# Reshaping a minibinder against a bacterial SDR family oxidoreductase

A tyrosine stood out on one helix of our target, a bacterial SDR family oxidoreductase. Side chains of the starting minibinder gathered around its ring, and it formed a hydrogen bond to the backbone of a binder loop. The binder itself had 65 residues in three helices.

Target sequence: MNELRKAQRLRGKNVVIIGGSRGLGKTIVAATHAEGARVLAVARREQSLRQLAAEIPGVRVLALDAASEGAPAQVFETLLPDILVVCAGALPYMAPLVEQRWEQFSRNWNSDVKMSLLFSQAALTTPLPAGTTIMLISSGAAIGGSPLSGGYAGAKRTQMFLADYAQKESARLQLGLQFLALTPGRIMPETELGKAAIEAYASSLGLSPADFIKNMGAKVTTEDVANAVVTLASDSRERAGKTFLVSASGIELLS

Starting binder: MSKIDKLQEPVYDLFMEELGDEMDDEELEQFKEFLSNLFAFGRENGIESPAFKDQLLEFLWFFFS

A model of the two together, with the target as the first chain:
Amino acid sequence: MNELRKAQRLRGKNVVIIGGSRGLGKTIVAATHAEGARVLAVARREQSLRQLAAEIPGVRVLALDAASEGAPAQVFETLLPDILVVCAGALPYMAPLVEQRWEQFSRNWNSDVKMSLLFSQAALTTPLPAGTTIMLISSGAAIGGSPLSGGYAGAKRTQMFLADYAQKESARLQLGLQFLALTPGRIMPETELGKAAIEAYASSLGLSPADFIKNMGAKVTTEDVANAVVTLASDSRERAGKTFLVSASGIELLS
Amino acid sequence: MSKIDKLQEPVYDLFMEELGDEMDDEELEQFKEFLSNLFAFGRENGIESPAFKDQLLEFLWFFFS
């Protein structure tokens, strides 16, 4: 009964997750670690990282501000990536478009876009192994918009552009890197707290939770997205410069 | 109590119970600002509006997925 260790698709790979301490990023940490990777999770909060390390023994952690100018050097000195996932972002500012000031609108640009730029620049200037994959985690808001968080939506769209842009530079310099963007489909709240919030909202609309969830359309779990990260990171198929959607039916090419 | 107050209070309370200790003072202020703006928009436009629904759902999976 020595069944194959099917969940070792990343054995021998160094995986760095920017924004790995909670939510989708934490699920990606767990999934890549379960596939045999050496994993470094990067986030701002030491307490959250200590909790992560206790929950997933063997995962390395590094507390820093990934949007700081020195962050990529510190991260790469700690673990040089075969796979780098940028999955962090600031809390979106929300207001009608005409009420937003530039500093509120630009919040995700100063965080999400800036860290994606800094890590892309570091990947292009550090001697990384050919085949190293850089994934920028986007959002459905990049495609469909966000009525009240337009700065967030724009920042997430810019990450899609940046993957293509950085890929062209990798090709010009013959670095063999693979930049891509990955857009989660609509993710179902998975915690008891998230479920309670959905129940409250459904009730406020006069709907049962079941009817509300049915009306949301196709849904994806954080595990589905994390599996897509593992698949794209371990698969030899052409990924360079492209944007992918993770939906209920799997991984789809968007551009 | 209005429909939106019946939604806002439990959402705030649930979030503070689960994630309040994981935020520093700046993050907590940004969270309170976000919720205040979301629910002000909901009071002005109705909680059934597509814009309010989309923003609330985006908030919920950002924090509670």

Every structure and outcome here came from prediction, and none from measurement. Each mutant was made from the best design so far and compared with it, and its edits were kept only if it ranked higher.

## Asp54→Gly/Phe62→Ser

We begin on the binder's third helix, where Asp54 grazed target Pro147 and Arg186, and Phe62 rested on target Leu91. In the Asp54→Gly/Phe62→Ser mutant, the predicted interaction was preserved. Neither new residue held a steady contact, but binder Glu58 gained hydrogen bonds to target Ser139 and Tyr152, perhaps compensating.

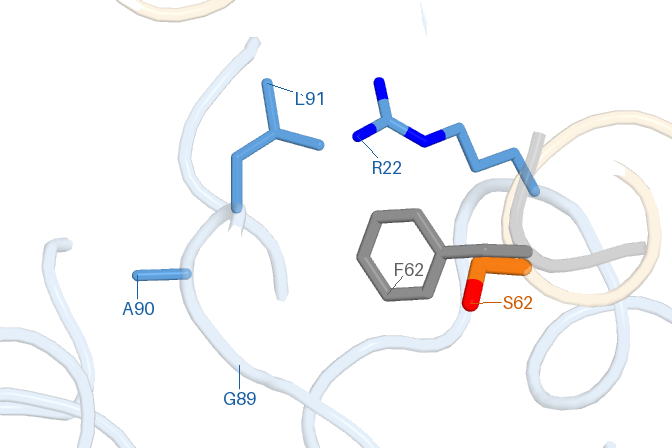
Phe62→Ser is shown with the old side chain gray, the new one orange, and target Arg22, Gly89, Ala90 and Leu91 blue. Here and below, any dashes link polar atoms that lie close in one sampled model; the text goes by what most predictions agree on, which may be fewer bonds.

## Phe64→His

Binder Phe64 lay against target Leu193 and Gly194, its backbone hydrogen-bonded to Thr191. Benchmarked against the best design so far, Phe64→His ranked equally for predicted binding. Histidine lost the Thr191 bonds but kept the packing, suggesting that a more polar ring could serve.

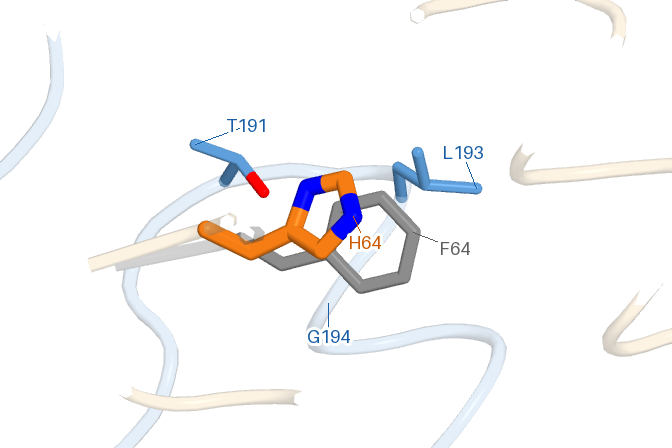
Phe64→His appears beside target Thr191, Leu193 and Gly194.

## Leu57→Phe/Ser65→Asn

Binder Leu57 touched target Phe212, while Ser65 skimmed the target loop around Pro189. The Leu57→Phe/Ser65→Asn mutant seemed, in the model, to bind about as strongly as its parent. Phenylalanine also reached target Met216, and asparagine drifted toward target Arg22. Packing lost by binder Leu38 and Ala51 may have offset any gain.

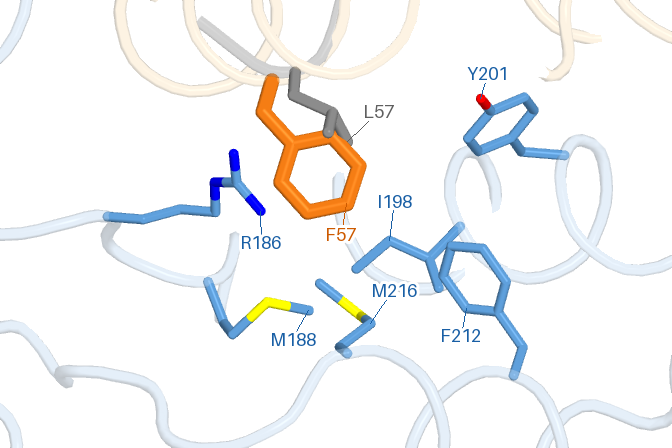
Leu57→Phe is drawn with target residues including Phe212 and Met216.

## Gln30→Trp

On the binder's second helix, Gln30 only brushed target Leu91 and Arg107. The Gln30→Trp edit was neutral for predicted affinity. The indole settled against target Tyr93 and Arg107, but binder Phe34 left target Leu91, possibly an even trade.

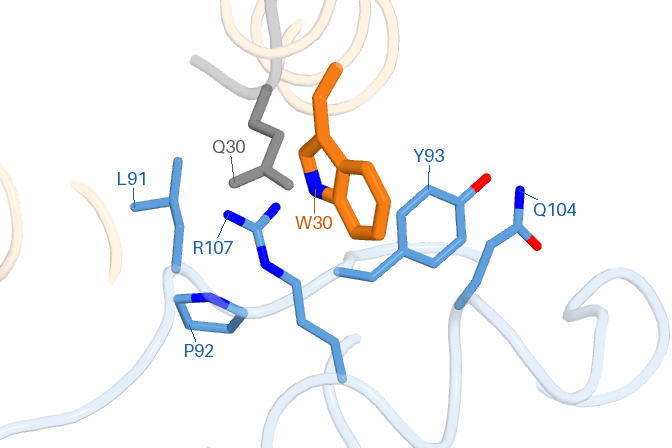
Gln30→Trp appears with target Leu91, Pro92, Tyr93, Gln104 and Arg107.

## Ala51→Tyr/Ser65→Val

Binder Ala51 sat on target Pro147, and the terminal Ser65 made only glancing contacts. With Ala51→Tyr/Ser65→Val, the modelled interaction held steady. Tyrosine found no partner beyond Pro147, and valine met target Pro189 and Thr222, so the extra bulk apparently added little.

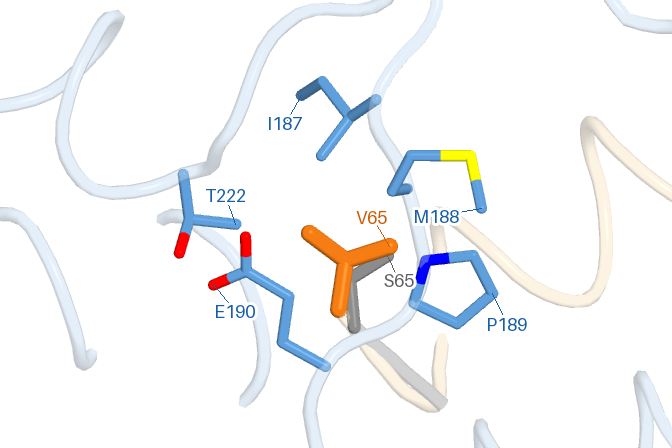
Ser65→Val is shown near target Ile187 through Glu190 and Thr222.

## Glu27→Leu

Glu27, on the binder's second helix, formed a salt bridge with target Arg45. The Glu27→Leu mutant ranked level with the best design so far for computed binding. Leucine scarcely reached the arginine. The bridge may have been worth little, as is common when water competes for both charges.

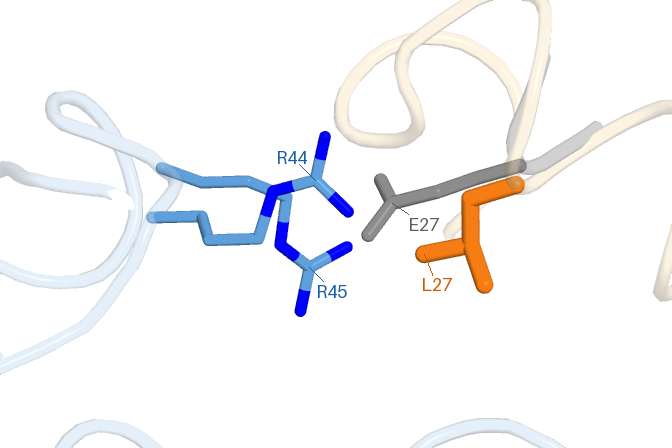
Glu27→Leu appears beside target Arg44 and Arg45.

## Glu33→Ile/Gln55→Glu

Binder Glu33 touched target Tyr93 and paired with Arg107, while binder Gln55 hydrogen-bonded to target Ser146, Ser149 and the Leu148 backbone. Predicted binding seemed about the same for Glu33→Ile/Gln55→Glu. Glutamate kept those hydrogen bonds. Isoleucine gave up the salt bridge, but binder Gln30 bonded to target Arg107 and may have stood in.

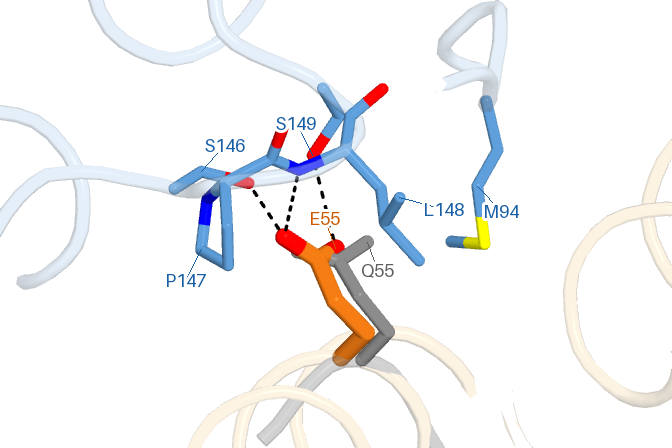
Gln55→Glu is drawn with target Met94 and Ser146 through Ser149.

## Phe62→Tyr/Phe63→Trp

These neighboring rings on the binder's third helix both leaned on target Leu91. Together, Phe62→Tyr/Phe63→Trp left predicted affinity about where it was. Tyrosine added hydrogen bonds to the target backbone at Gly89 and Leu91, and tryptophan reached target Arg22. The new bonds perhaps only repaid the cost of displacing water.

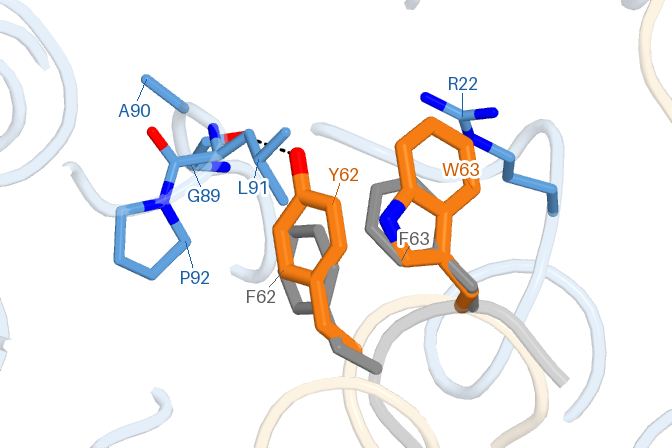
Phe62→Tyr/Phe63→Trp appears with target Arg22 and Gly89 through Pro92.

## Phe31→Val/Leu56→Trp

Binder Phe31 hardly met target Leu91, while Leu56 lay against our opening tyrosine, target Tyr201. In the Phe31→Val/Leu56→Trp mutant, the predicted interaction was strengthened, and both edits were carried forward.

Valine remained peripheral, whereas tryptophan spanned target Ala197 and Tyr201, and binder Leu60 shifted from Ala197 to target Pro189. An aromatic ring plausibly covered this helix face better, although neither edit was tested alone.

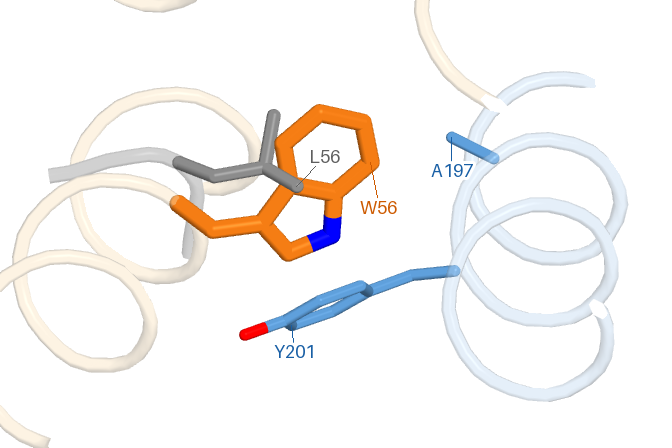
Leu56→Trp is shown beside target Ala197 and Tyr201.

## Lys3→Glu/Asp54→Asn

Binder Lys3, on the first helix, grazed target Ser204, and Asp54 now touched target Pro147 and formed a salt bridge with Arg186. Against the best design so far, Lys3→Glu/Asp54→Asn ranked equally for predicted binding. Asparagine kept only the proline contact, suggesting that the charge was dispensable.

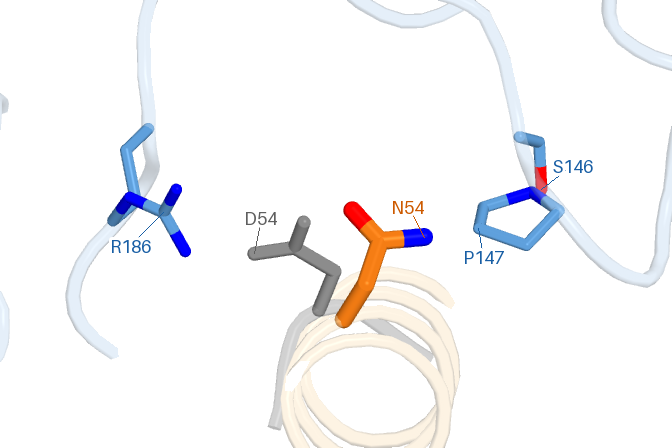
Asp54→Asn appears with target Ser146, Pro147 and Arg186.

## Pro10→Glu/Phe34→Asp

Binder Pro10 brushed target Ala200, and Phe34 rested on target Leu91 and Met94. The Pro10→Glu/Phe34→Asp mutant seemed, by computation, to bind more strongly, and it became the best design so far.

Glutamate settled onto Ala200. Aspartate lay against target Tyr93 and Met94 and hydrogen-bonded to the Met94 backbone. A small acceptor may have suited that loop, and removing proline may have steadied the binder's first helix, but the two effects were not separated.

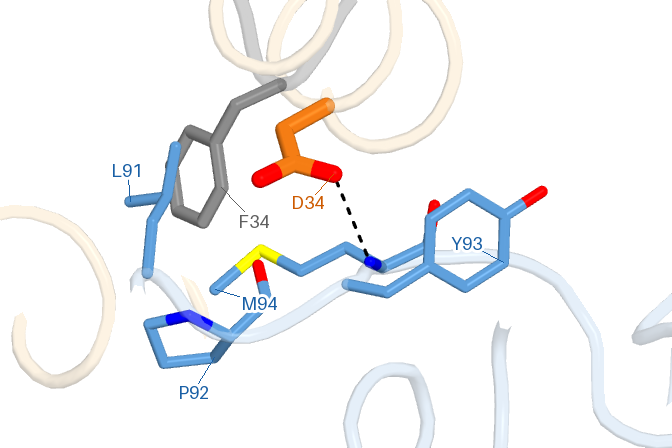
Phe34→Asp is drawn beside target Leu91 through Met94.

## Leu38→Asn/Glu58→Leu

Binder Leu38 lightly touched target Leu148, while Glu58 hydrogen-bonded to target Ser146 and Ser149 and lay against Tyr152. The Leu38→Asn/Glu58→Leu edits sharply reduced predicted affinity and were dropped.

The mutant could not be placed reliably on the target, so its contacts were unknown. Leucine could not have replaced glutamate's hydrogen bonds, and asparagine might have disturbed the binder's own packing. Either could have been responsible.

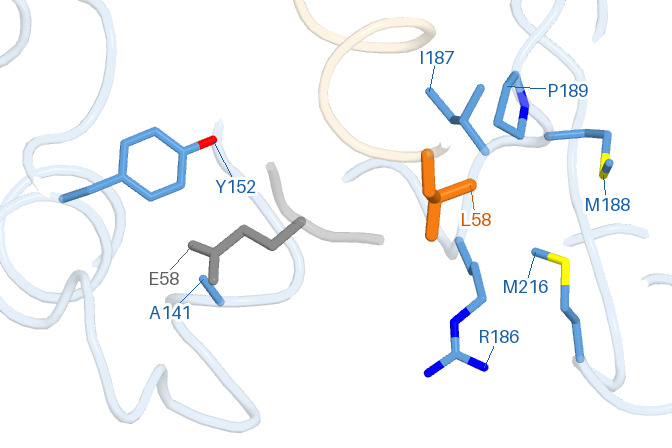
Glu58→Leu is overlaid on the earlier design's pose, among target residues including Ala141, Tyr152 and Arg186.

## Phe64→Ile

Binder Phe64 now covered target Pro189, Leu193 and Gly194, with a backbone hydrogen bond to Glu190. In the Phe64→Ile mutant, the computed interaction was maintained. Isoleucine kept Pro189 and Gly194 while binder Phe15 took up Leu193, so a ring at position 64 appeared unnecessary.

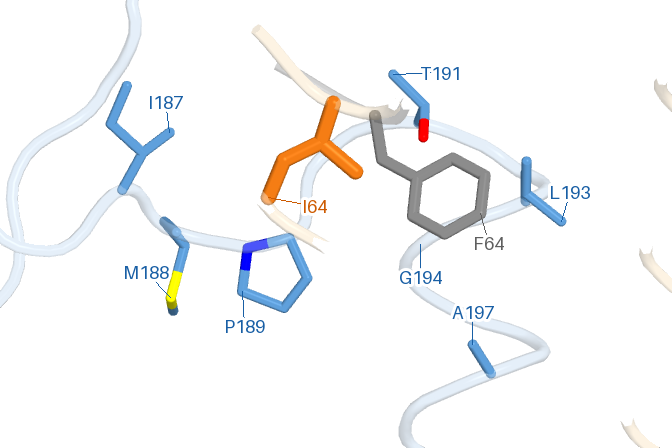
Phe64→Ile appears among target residues including Pro189, Leu193 and Gly194.

## Glu10→Tyr/Ser65→Tyr

Binder Glu10 touched target Ala200, and Ser65 shared a backbone hydrogen bond with target Leu24. Glu10→Tyr/Ser65→Tyr tied with the best design so far for predicted binding. Tyr10 stayed on Ala200, and Tyr65 moved to target Glu190 and Thr222. Position 10 apparently did not need a negative charge.

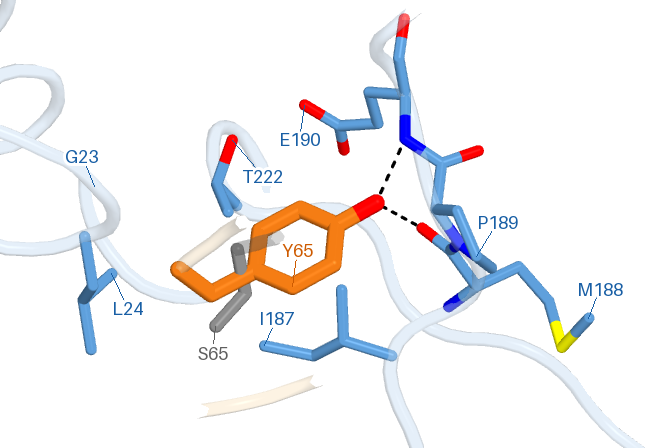
Ser65→Tyr is shown with target residues including Leu24, Glu190 and Thr222.

## Trp56→Phe/Phe63→Tyr

Binder Trp56 spanned target Ala197 and Tyr201, while Phe63 touched target Leu91 and bonded through its backbone to Arg22. In the model, Trp56→Phe/Phe63→Tyr seemed to bind more strongly than its parent, and both edits stayed.

Both rings kept their packing partners, though the Arg22 bond disappeared. Binder Leu14 and Ile47 gained packing against target Ala197 and Tyr201, respectively. A smaller ring at 56 may have let these neighbors close in, but Tyr63 could also have contributed.

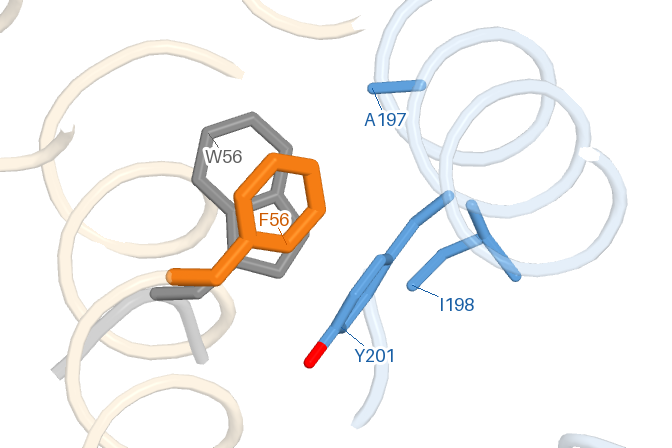
Trp56→Phe appears beside target Ala197, Ile198 and Tyr201.

## Ser65→Asn

Binder Ser65 now only skimmed target Arg22 and Thr191. On its own, Ser65→Asn was neutral for expected affinity. Its backbone hydrogen-bonded to Arg22, but a bond at a presumably mobile chain end may have counted for little.

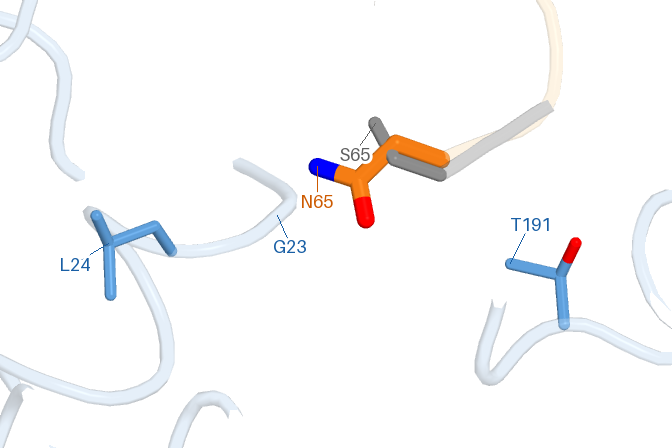
Ser65→Asn is drawn with target Gly23, Leu24 and Thr191.

## Phe64→Leu

Here binder Phe64 contacted target Leu193, Gly194 and Ala197, its backbone bonded to Thr191. With Phe64→Leu, the predicted interaction grew stronger, and the edit was kept.

Leucine retained only Leu193. Binder Phe15 joined it there, but had done so in the neutral histidine and isoleucine mutants too, so the contacts did not explain the gain. Leucine's greater preference for helices was one possibility.

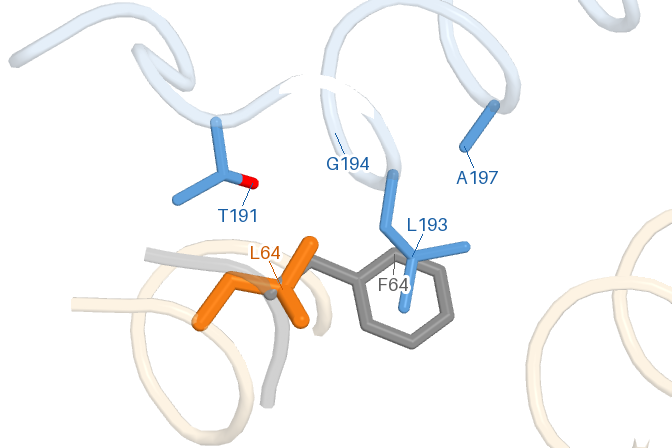
Phe64→Leu appears with target Thr191, Leu193, Gly194 and Ala197.

## Leu57→Val/Ser65→Asn

Binder Leu57 touched target Arg186, Met188 and Met216, and the Ser65 backbone bonded to target Arg22. Benchmarked against the best design so far, Leu57→Val/Ser65→Asn ranked higher for predicted binding, and both edits were retained.

Valine kept only Met188, while binder Phe56 reached target Ile198. Asparagine added contact with target Gly23 and a hydrogen bond to the Leu24 backbone. The shorter valine may have allowed a closer fit. Asparagine had been neutral earlier, but neither edit was isolated in this background.

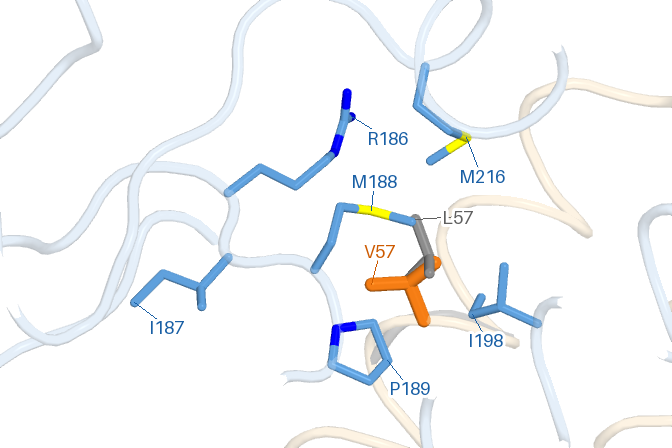
Leu57→Val is shown with target Arg186 through Pro189, Ile198 and Met216.

## What the predictions favored

That mutant was the overall best, ranking far above the start for predicted binding, with a confidently modelled interface. It carried Pro10→Glu/Phe31→Val/Phe34→Asp/Leu56→Phe/Leu57→Val/Phe63→Tyr/Phe64→Leu/Ser65→Asn.

Final binder: MSKIDKLQEEVYDLFMEELGDEMDDEELEQVKEDLSNLFAFGRENGIESPAFKDQFVEFLWFYLN

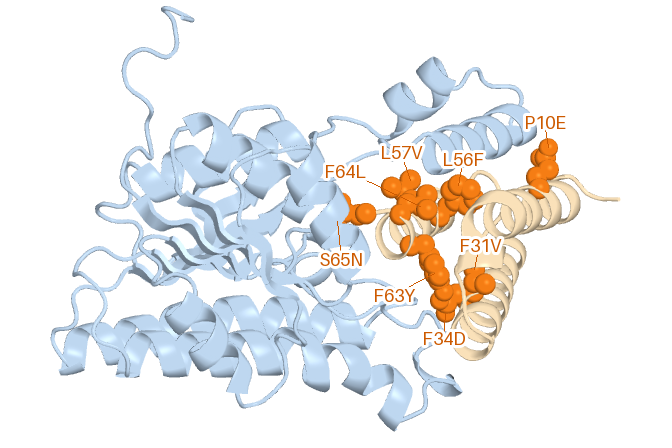
The whole complex is shown with the target pale blue, the binder pale orange, and side chains that differ from the start as orange spheres.

Along the target helix from Leu193 to Tyr201, the predictions favored hydrophobic side chains of moderate size: phenylalanine at binder position 56 and leucine at 7, 60 and 64, with valine nearby at 57. Among the retained edits, only leucine at 64 improved the ranking by itself.

The target's loops called for mixed chemistry. In the favored model, binder Asp34 and Asn37 bonded to the backbone of target Met94, while aromatic rings at binder positions 62 and 63 covered the same loop. Binder Gln55 and Glu58 supplied hydrogen bonds around target Ser146 and Ser149.

Extra bulk at binder positions 30, 51 and 65 brought no predicted benefit, and the salt bridges from 27, 33 and 54 appeared replaceable. What the predictions most clearly disfavored was giving up the binder's polar Glu58 and hydrophobic Leu38 together.